Working through changes to a nanobody aimed at the cell division protein SepF

The target is the cell division protein SepF from Prevotellaceae, possibly just one domain of it: MVQVITREWEIAKTYIYEVALRDGMIRLDWNDFEMKAWKSKPAVAVKVDEPLGISEMSVKAIDEIKKNINNTLSSVIIIISYKKDQPLMMDELGGMNECLSRLAEEDVEINWGVQEADEITNSRSMTVFAFEKL
The binder is a nanobody (VHH), and this is the starting design: EVQLAESGGGLVEPGGSLRLSCAASGRISSGTYMGWGRQAPGKQRELVATIDNDGRTNYVDSVKGRFTISRDNAKNTVYLQMNSLKPEDTAVYYCNALSQGRSYRIDESWGQGTQVTVSS

This is the structural model for those sequences.
């Protein structure tokens, strides 16, 4: 399933309940979202819960973001979720490097985190929060 | 660029203890997590424990209560105290630096590793 959230209040609510209130090996908190929201506009959040590797999920999420923004992409927050009984392997995180490199070439600022989420359907899920330049 | 050097590994009996050290040199940006990962024979590298600049720690369930990560910012060094060691903890242990800042890449900065063997 790919879910696209475009209402600003829903984007913030999704971040609070699905990111900022969760523990994880690489945590993000509300301040990480708030700092970007002061500099730029929260424009879209994309949730990918499909039987894909991290590299493929990142490509799919970014493609959906670009379909749903009206201005230049300023920054993203990327959250990788895994089920408790299927812990994330560090080699899997390397799957994002090409996506991160392309975003960096476009001058997009990136924050990322890794957290546990047992409600996801697949072994891994990705959520990307995108912010547009003002 | 960060350079990492692990030490403190060895052979120990089940129930024993070891303390790993990781000396970091070079520039470490704010918002960087330091961590320990391990690679058992025939397996992929697992992230085991992390610590941020504020000292907040996180662990995988398999080591909670037995392992403690700590950081000495003045020495730019990260430690992993491993107690109640089990044969399943046998692995090469790697220190890593993971950046989550603004335009940072996922950095696969790993040291050369230090072998921990738990055997009766």
């Amino acid at each position: 399933m790919v879910q696209v959230i475009t209402r600003e209040w829903e984007i913030a609510k999704t971040y609070i309940y699905e990111v900022a209130l969760r523990d994880g090996m690489i945590r993000l908190d509300w301040n990480d979202f708030e700092m970007k929201a002061w500099k730029s506009k929260p424009a879209v959040a994309v949730k990918v819960d499909e039987p894909l590797g991290i590299s493929e999920m990142s490509v799919k999420a970014i493609d959906e973001i670009k379909k749903n923004i009206n201005n230049t992409l300023s920054s993203v927050i990327i959250i990788i979720s895994y089920k408790k009984d299927q812990p994330l392997m560090m080699d899997e995180l390397g799957g994002m490097n090409e996506c991160l490199s392309r975003l960096a070439e476009e001058d997009v600022e990136i924050n990322w985190g890794v957290q546990e989420a047992d409600e996801i359907t697949n072994s891994r899920s990705m959520t990307v929060f995108a912010f547009e330049k003002l | 660029e960060v350079q990492l050097a692990e030490s403190g590994g060895g052979l120990v009996e089940p129930g024993g203890s070891l303390r790993l050290s990781c000396a970091a040199s070079g520039r470490i940006s704010s918002g960087t997590y330091m961590g320990w990962g391990r690679q058992a024979p025939g397996k992929q590298r697992e992230l085991v424990a992390t610590i941020d600049n504020d000292g907040r720690t996180n662990y995988v369930d398999s080591v909670k209560g037995r392992f403690t990560i700590s950081r000495d910012n003045a020495k730019n060094t990260v430690y992993l105290q491993m107690n109640s060691l089990k044969p399943e903890d046998t692995a090469v242990y790697y220190c890593n630096a993971l950046s989550q800042g603004r335009s940072y890449r996922i950095d696969e900065s790993w040291g050369q590793g230090t072998q921990v063997t738990v055997s009766s």

Both chains are numbered sequentially from their first residue. Everything below, poses and outcomes alike, is output from a structure prediction model, and nobody has checked it at the bench.

The modelled site on SepF has two halves. One is a loop running from Gly24 to Asp29, where Met25 and Ile26 offer grease and Arg27 and Asp29 offer charge. The other is a mostly greasy surface made by Met90, Leu93, Met96 and Leu100 on helices plus Trp112 on a strand, with polar Asn97 among them. In the starting design, CDR1 and CDR2 cover the loop: the binder's Tyr33 packs against Ile26 and hydrogen-bonds to the backbone of Arg27, while Thr50 and Asn58 work around Met25 and Gly24. CDR3 covers the greasy half, with Ile106 buried among Leu93, Met96, Leu100 and Trp112. Framework residues help at the edges, where Arg45 pairs with Asp91 and Asp61 with Lys84. Each variant below is compared with the best design up to that point, which I'll call the reference.

Y33W + N58G vs. the starting design: predicted stronger. In CDR1, Trp33 gave up the tyrosine's hydrogen bond but packed on both Ile26 and Arg27. In CDR2, Gly58 lost most of Asn58's contact with Gly24 and Met25. Nearby, the binder's Arg56 now bonded to the backbone of Arg27 and formed a salt bridge with Asp29. The larger aromatic surface probably suits this loop, though the two edits weren't separated. Both carry forward.

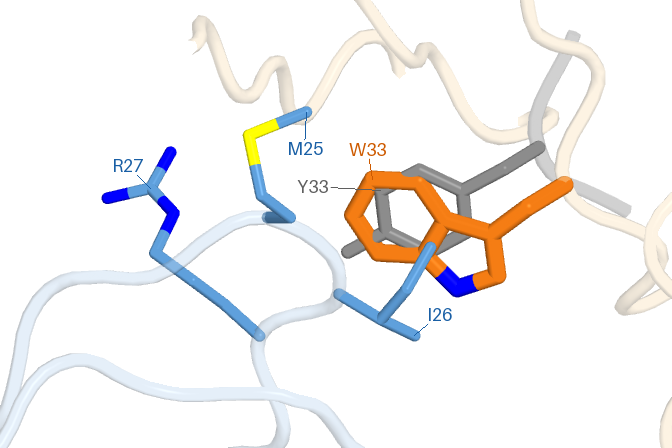
Close-up of Y33W, with the old side chain in gray, the new one in orange and the target's Met25, Ile26 and Arg27 in blue. Each close-up shows one of several predicted models, with close polar atoms joined by dashes; some don't hold up in repeat predictions, and the text doesn't count them.

Against the reference, the Q100L + R105Q variant loses heavily on predicted affinity. Both sit in CDR3. Gln100 had packed on Trp112 and hydrogen-bonded to its backbone, and Arg105 had packed on Asn97. The model couldn't settle on a binding pose for the variant, so there are no new contacts to read. Leucine can't make a side-chain hydrogen bond, which may be part of it. The reference stays put.

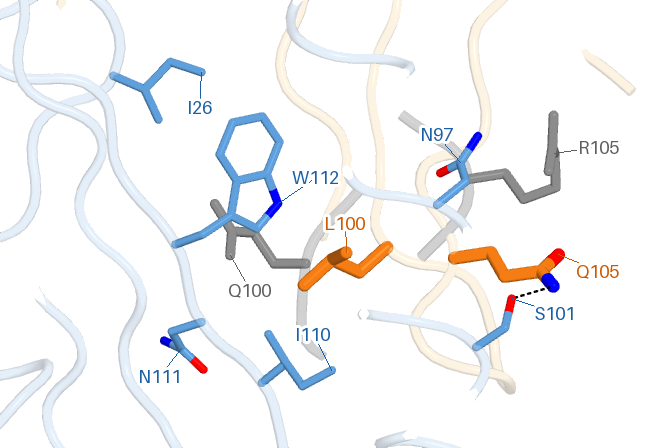
Close-up of Q100L and R105Q, with the target's Ile26, Asn97, Ser101, Ile110, Asn111 and Trp112.

T50I + R102Y, when placed in the reference, shifts predicted binding to SepF very unfavorably. Thr50, in CDR2, had hydrogen-bonded to the backbone of Met25 and touched Ile26. Arg102, in CDR3, had a salt bridge with the target's Asp107. Neither isoleucine nor tyrosine can replace those polar interactions in kind, a plausible reason for the drop, but again the model gave no reliable pose. Neither edit is kept.

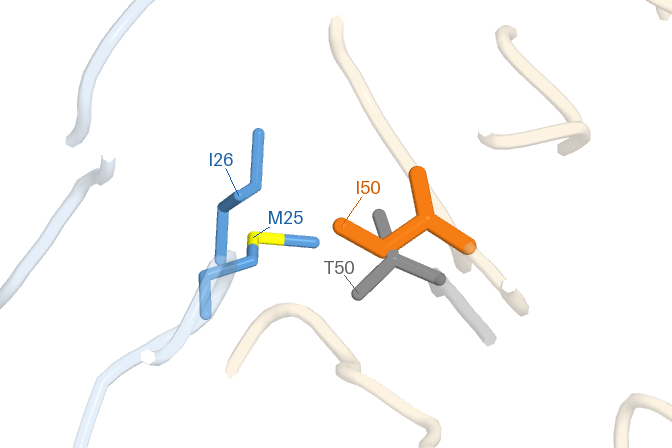
Close-up of T50I, with the target's Met25 and Ile26.

The way I see it, R56G + R105H is a large predicted loss for binding. Arg56 had bonded to the backbone of Arg27 and made salt bridges with Asp29 and Asp32; Gly56 kept only a faint contact with Arg27. His105 still packed on Asn97, as the arginine had. Losing a positive charge beside two acidic residues is the likelier problem, but the pair was only tested together. The reference is unchanged.

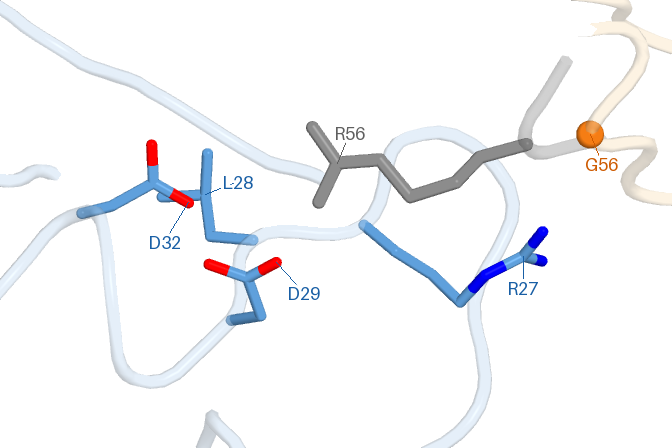
Close-up of R56G, with the target's Arg27, Leu28, Asp29 and Asp32.

Interface score for T57I + Y59D + L98M + G101S against SepF: likely worse than that of the reference. Much of the interface survived. Residue 57 kept its backbone hydrogen bond to Arg27, residue 59 was marginal before and after, and Met98 packed on Trp112 just as Leu98 had. Ser101 did lose the backbone pairing that Gly101 made with Ile110, packing on Asn111 instead, and Arg56 dropped its bond to Arg27. With four edits at once, the contacts don't single out a culprit. None carries forward.

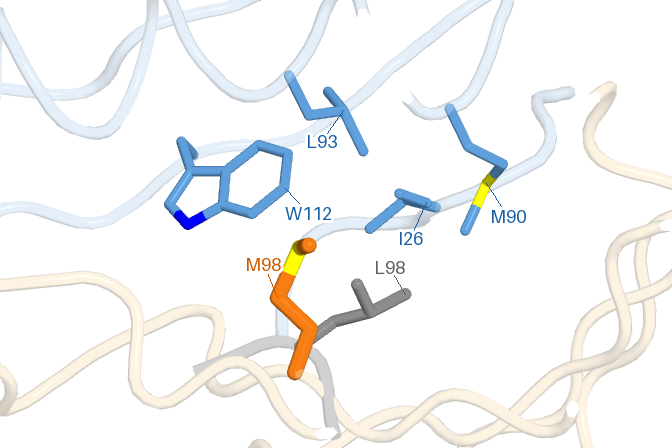
Close-up of L98M, with the target's Ile26, Met90, Leu93 and Trp112.

W33F + D107A vs. the reference: predicted weaker. Phe33 still packed on Ile26 but no longer on Arg27, and the binder's Ala107 lost the hydrogen bond that Asp107 had made to Asn97. Phenylalanine is a smaller aromatic than tryptophan and alanine has no polar group to offer, so either edit could contribute. Trp33 and Asp107 remain.

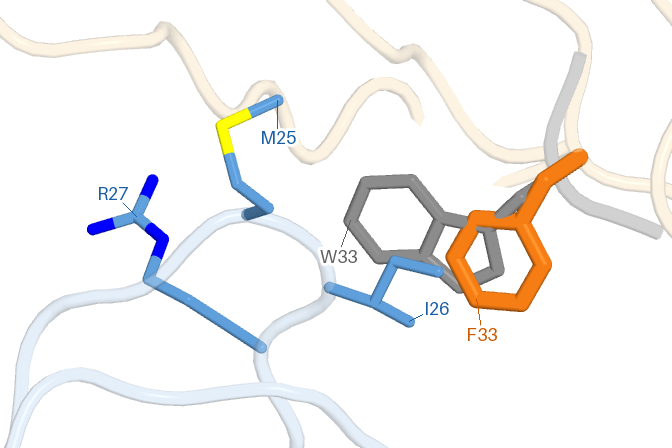
Close-up of W33F, with the target's Met25, Ile26 and Arg27.

Against the reference, the Y59P + I106V variant loses on predicted affinity, and by a wide margin. Val106 kept its packing on Leu93, Met96 and Trp112 and its backbone bond to Asn97, but missed Leu100, as a shorter side chain might. Pro59 touched Met25 only lightly, as Tyr59 had. Arg56 also lost its bond to Arg27 and its salt bridge with Asp32. Those changes look modest for so large a drop. The reference stands.

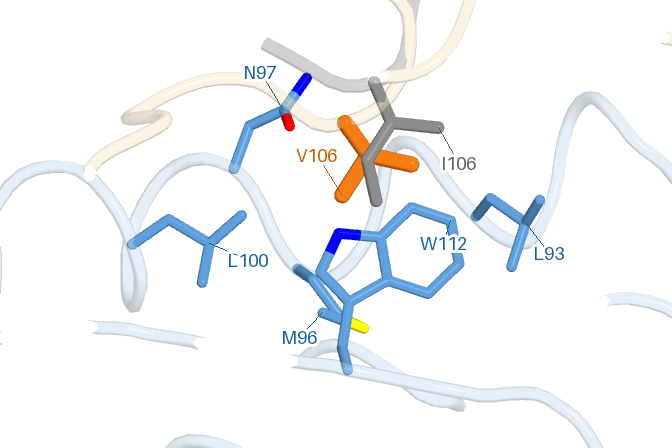
Close-up of I106V, with the target's Leu93, Met96, Asn97, Leu100 and Trp112.

W33Y + T50V + S99D + G101S, when placed in the reference, shifts predicted binding to SepF strongly in the unfavorable direction. The residues replaced had covered Ile26 and Arg27 (Trp33), bonded to Met25 (Thr50), and made backbone hydrogen bonds to Trp112 (Ser99) and Ile110 (Gly101). No trustworthy pose came back, so the blame can't be divided. Valine does lack the threonine's hydroxyl. All four edits are dropped.

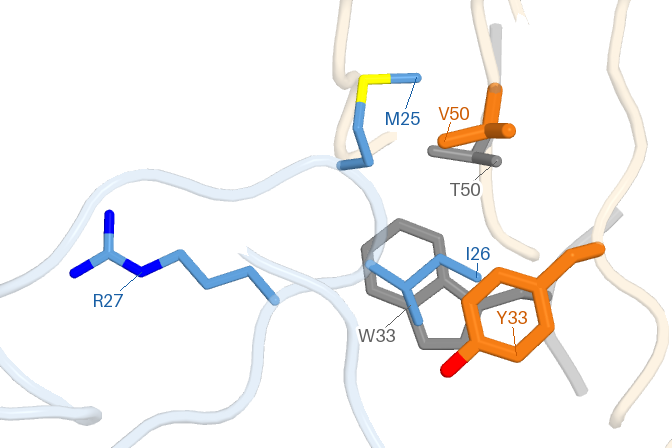
Close-up of W33Y and T50V, with the target's Met25, Ile26 and Arg27.

The way I see it, R56I + R102W + Y104E + R105P is a big predicted loss for binding. Ile56 packed on Arg27 but lost the salt bridges with Asp29 and Asp32. Trp102 gave up the salt bridge with the target's Asp107 for slight contact with Ile110 and Asn111. Glu104 lost Tyr104's packing on Ala104 of SepF, while Pro105 still packed on Asn97. Removing two arginines that faced acidic residues probably hurt, though four edits are entangled here. The reference keeps its own residues.

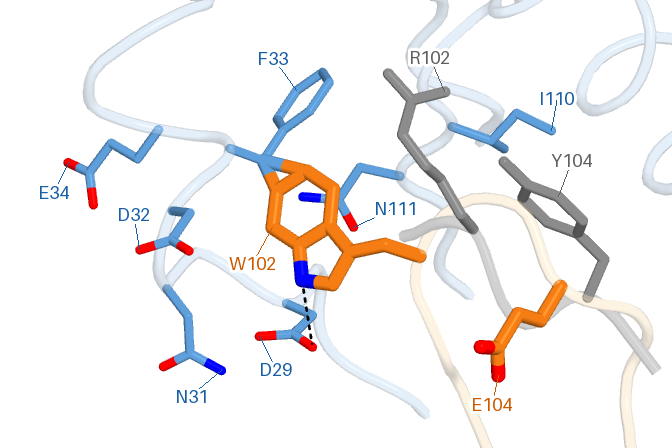
Close-up of R102W and Y104E, with the target's Asp29, Asn31, Asp32, Phe33, Glu34, Ile110 and Asn111.

Interface score for W33Y + S103A against SepF: likely worse than that of the reference. Tyr33 regained the hydrogen bond to the backbone of Arg27 but lost its packing there, keeping Ile26. Ala103, in CDR3, only grazed Ile110, where Ser103 had made no steady contact. One reading is that tryptophan's extra surface is worth more here than tyrosine's hydrogen bond. Trp33 stays.

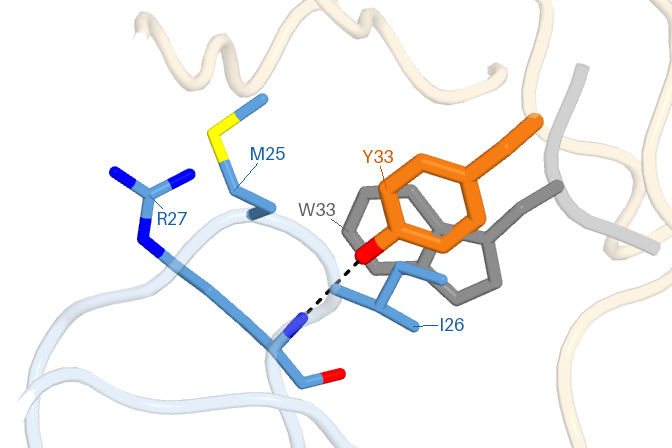
Close-up of W33Y, with the target's Met25, Ile26 and Arg27.

D54N + S99H + S103V + R105A vs. the reference: predicted stronger. Asn54, in CDR2, touched nothing on the target, like Asp54 before it. His99 kept the backbone hydrogen bond to Trp112, and Ala105 still packed on Asn97. The clearest new contact was Val103 on Ile110, a greasy side chain meeting another, which may help. No single edit can claim the gain. All four join Trp33 and Gly58 in the reference.

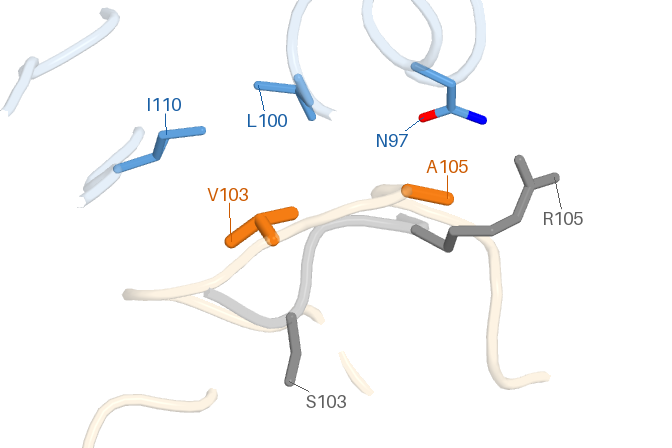
Close-up of S103V and R105A, with the target's Asn97, Leu100 and Ile110.

Against the reference, the L98G + I106Q variant loses on predicted affinity. Leu98 had packed on Ile26 and Trp112, and Ile106 on Leu93, Met96, Leu100 and Trp112; Gly98 and Gln106 held no steady contact. The pose moved, and Val103 took over packing on Leu93 and the backbone bond to Asn97. Losing two greasy side chains from a greasy surface is a reasonable explanation. Neither edit is adopted.

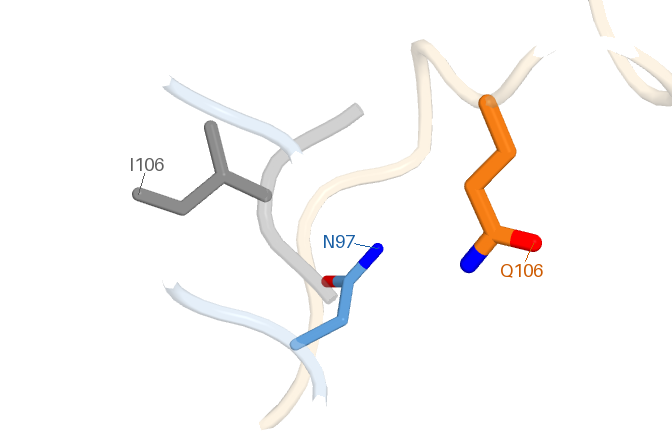
Close-up of I106Q, with the old binder laid onto the new pose and the target's Asn97.

G58R + G101S + Y104F + I106R, when placed in the reference, shifts predicted binding to SepF very unfavorably. Arg58 gained a salt bridge with Asp23, but close to the like-charged Arg27. Phe104 packed on Leu93, Leu100 and Trp112, while Arg106 barely reached Asn97 and Ser101. Ser101 again lost the pairing with Ile110. A charged side chain suits the greasy patch poorly, so I106R is a fair suspect, not a proven one. The reference holds.

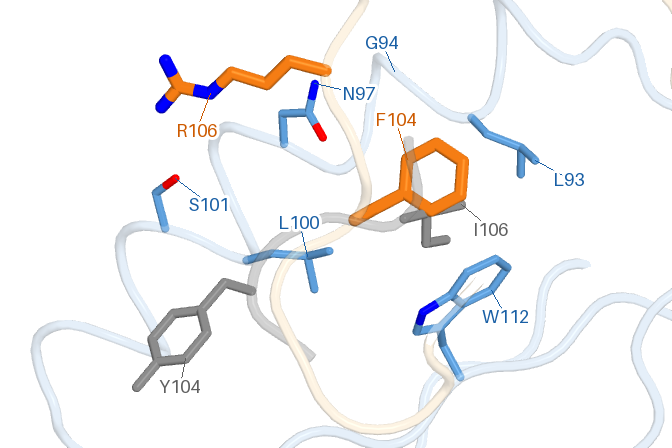
Close-up of Y104F and I106R, with the old binder laid onto the new pose and the target's Leu93, Gly94, Asn97, Leu100, Ser101 and Trp112.

The way I see it, W33F + R56D + H99L + I106H is a severe predicted loss for binding. Phe33 kept only Ile26. Asp56 and Leu99 had no steady contact, and His106 brushed Met90 and Asp91 after the pose shifted. R56D puts a negative charge where a positive one had paired with Asp29, which should be unfavorable, but all four edits changed together. None is retained.

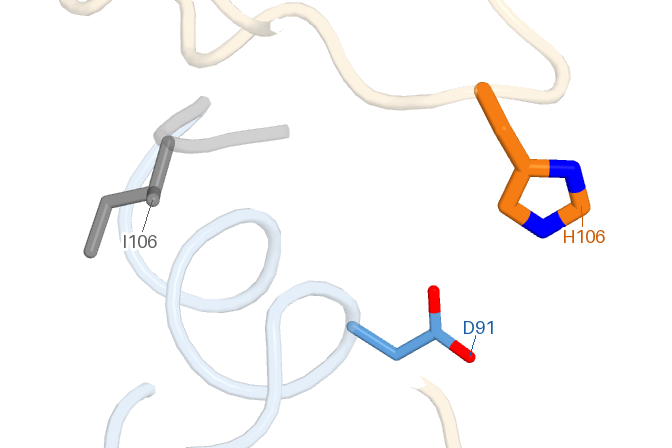
Close-up of I106H, with the old binder laid onto the new pose and the target's Asp91.

Interface score for H99S + Q100M + A105H + D107E against SepF: likely far worse than that of the reference. Met100 packed on Leu100, Ile110 and Trp112 but lost the glutamine's hydrogen bond to the backbone of Trp112. Ser99 lost its backbone bond there too, and the binder's Glu107 lost the bond to Asn97. His105 still packed on Asn97. More grease apparently didn't make up for the missing polar contacts. The reference is untouched.

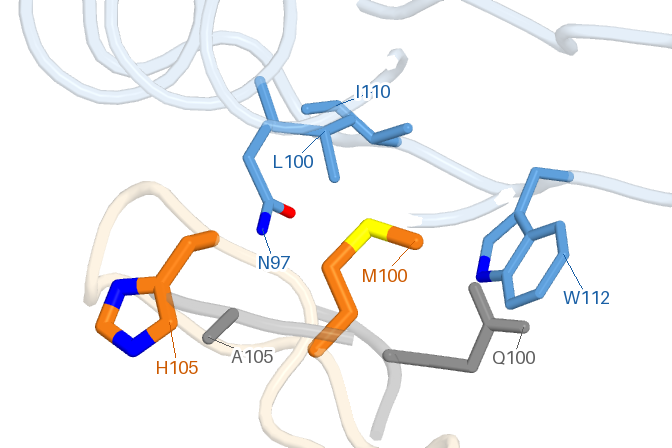
Close-up of Q100M and A105H, with the old binder laid onto the new pose and the target's Asn97, Leu100, Ile110 and Trp112.

M34V + I106M vs. the reference: predicted stronger. Residue 34, in CDR1, had no steady target contact before or after. Met106 packed on Met90 and Leu93 and kept the backbone bond to Asn97, but let go of Met96, Leu100 and Trp112. Elsewhere, Leu47 paired with the backbone of Leu88 and Val60 packed on Met25. Methionine is greasy and flexible, which may suit the patch, but the contacts alone don't explain the gain. Both edits carry forward.

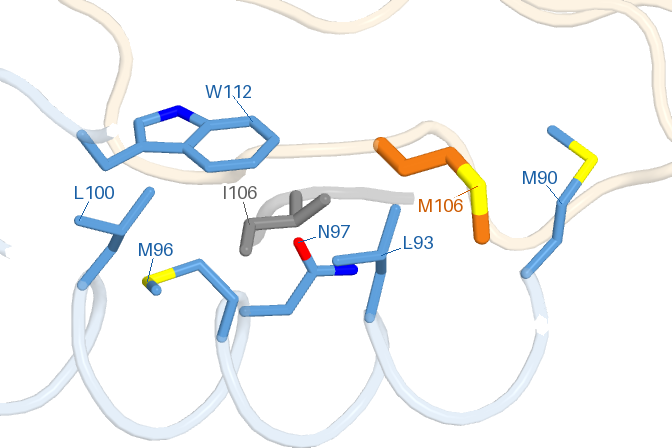
Close-up of I106M, with the target's Met90, Leu93, Met96, Asn97, Leu100 and Trp112.

That last variant is the overall best, predicted to be far better than the starting design. It carries Y33W, M34V, D54N, N58G, S99H, S103V, R105A and I106M: EVQLAESGGGLVEPGGSLRLSCAASGRISSGTWVGWGRQAPGKQRELVATIDNNGRTGYVDSVKGRFTISRDNAKNTVYLQMNSLKPEDTAVYYCNALHQGRVYAMDESWGQGTQVTVSS

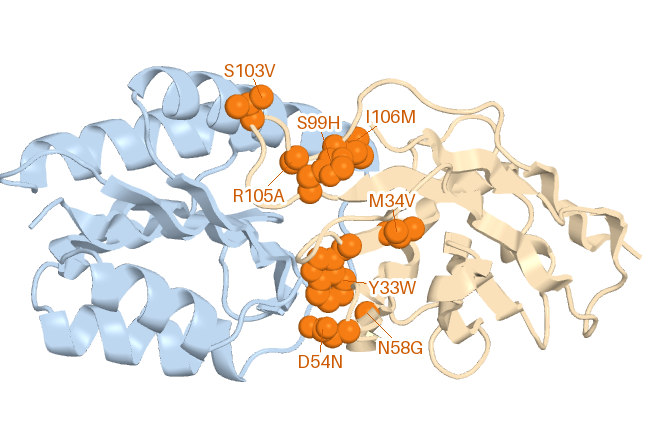
The whole final complex, with the target in pale blue, the binder in pale orange and the side chains that differ from the start as orange spheres.

So what does this target want from a binder? The predictions favor a large aromatic at 33 over the Ile26 and Arg27 loop, with tryptophan ahead of tyrosine and phenylalanine, though always alongside other edits. They favor arginine at 56, facing Asp29; glycine, isoleucine and aspartate all appeared in heavy losses. Keep a small hydroxyl side chain, threonine, at 50 and glutamine at 100, since greasy swaps at either came with large drops. At 106, use an uncharged greasy side chain: methionine and isoleucine fared best, while valine, glutamine, arginine and histidine all sat in losing variants. Leucine at 98 and aspartate at 107 also look worth keeping, as does glycine at 101, whose change to serine appeared only in losers. Avoid putting charge into the Leu93 and Trp112 patch, or removing positive charge near Asp29. Most of these edits were tested in groups, so treat each position as a strong hint, not a settled rule.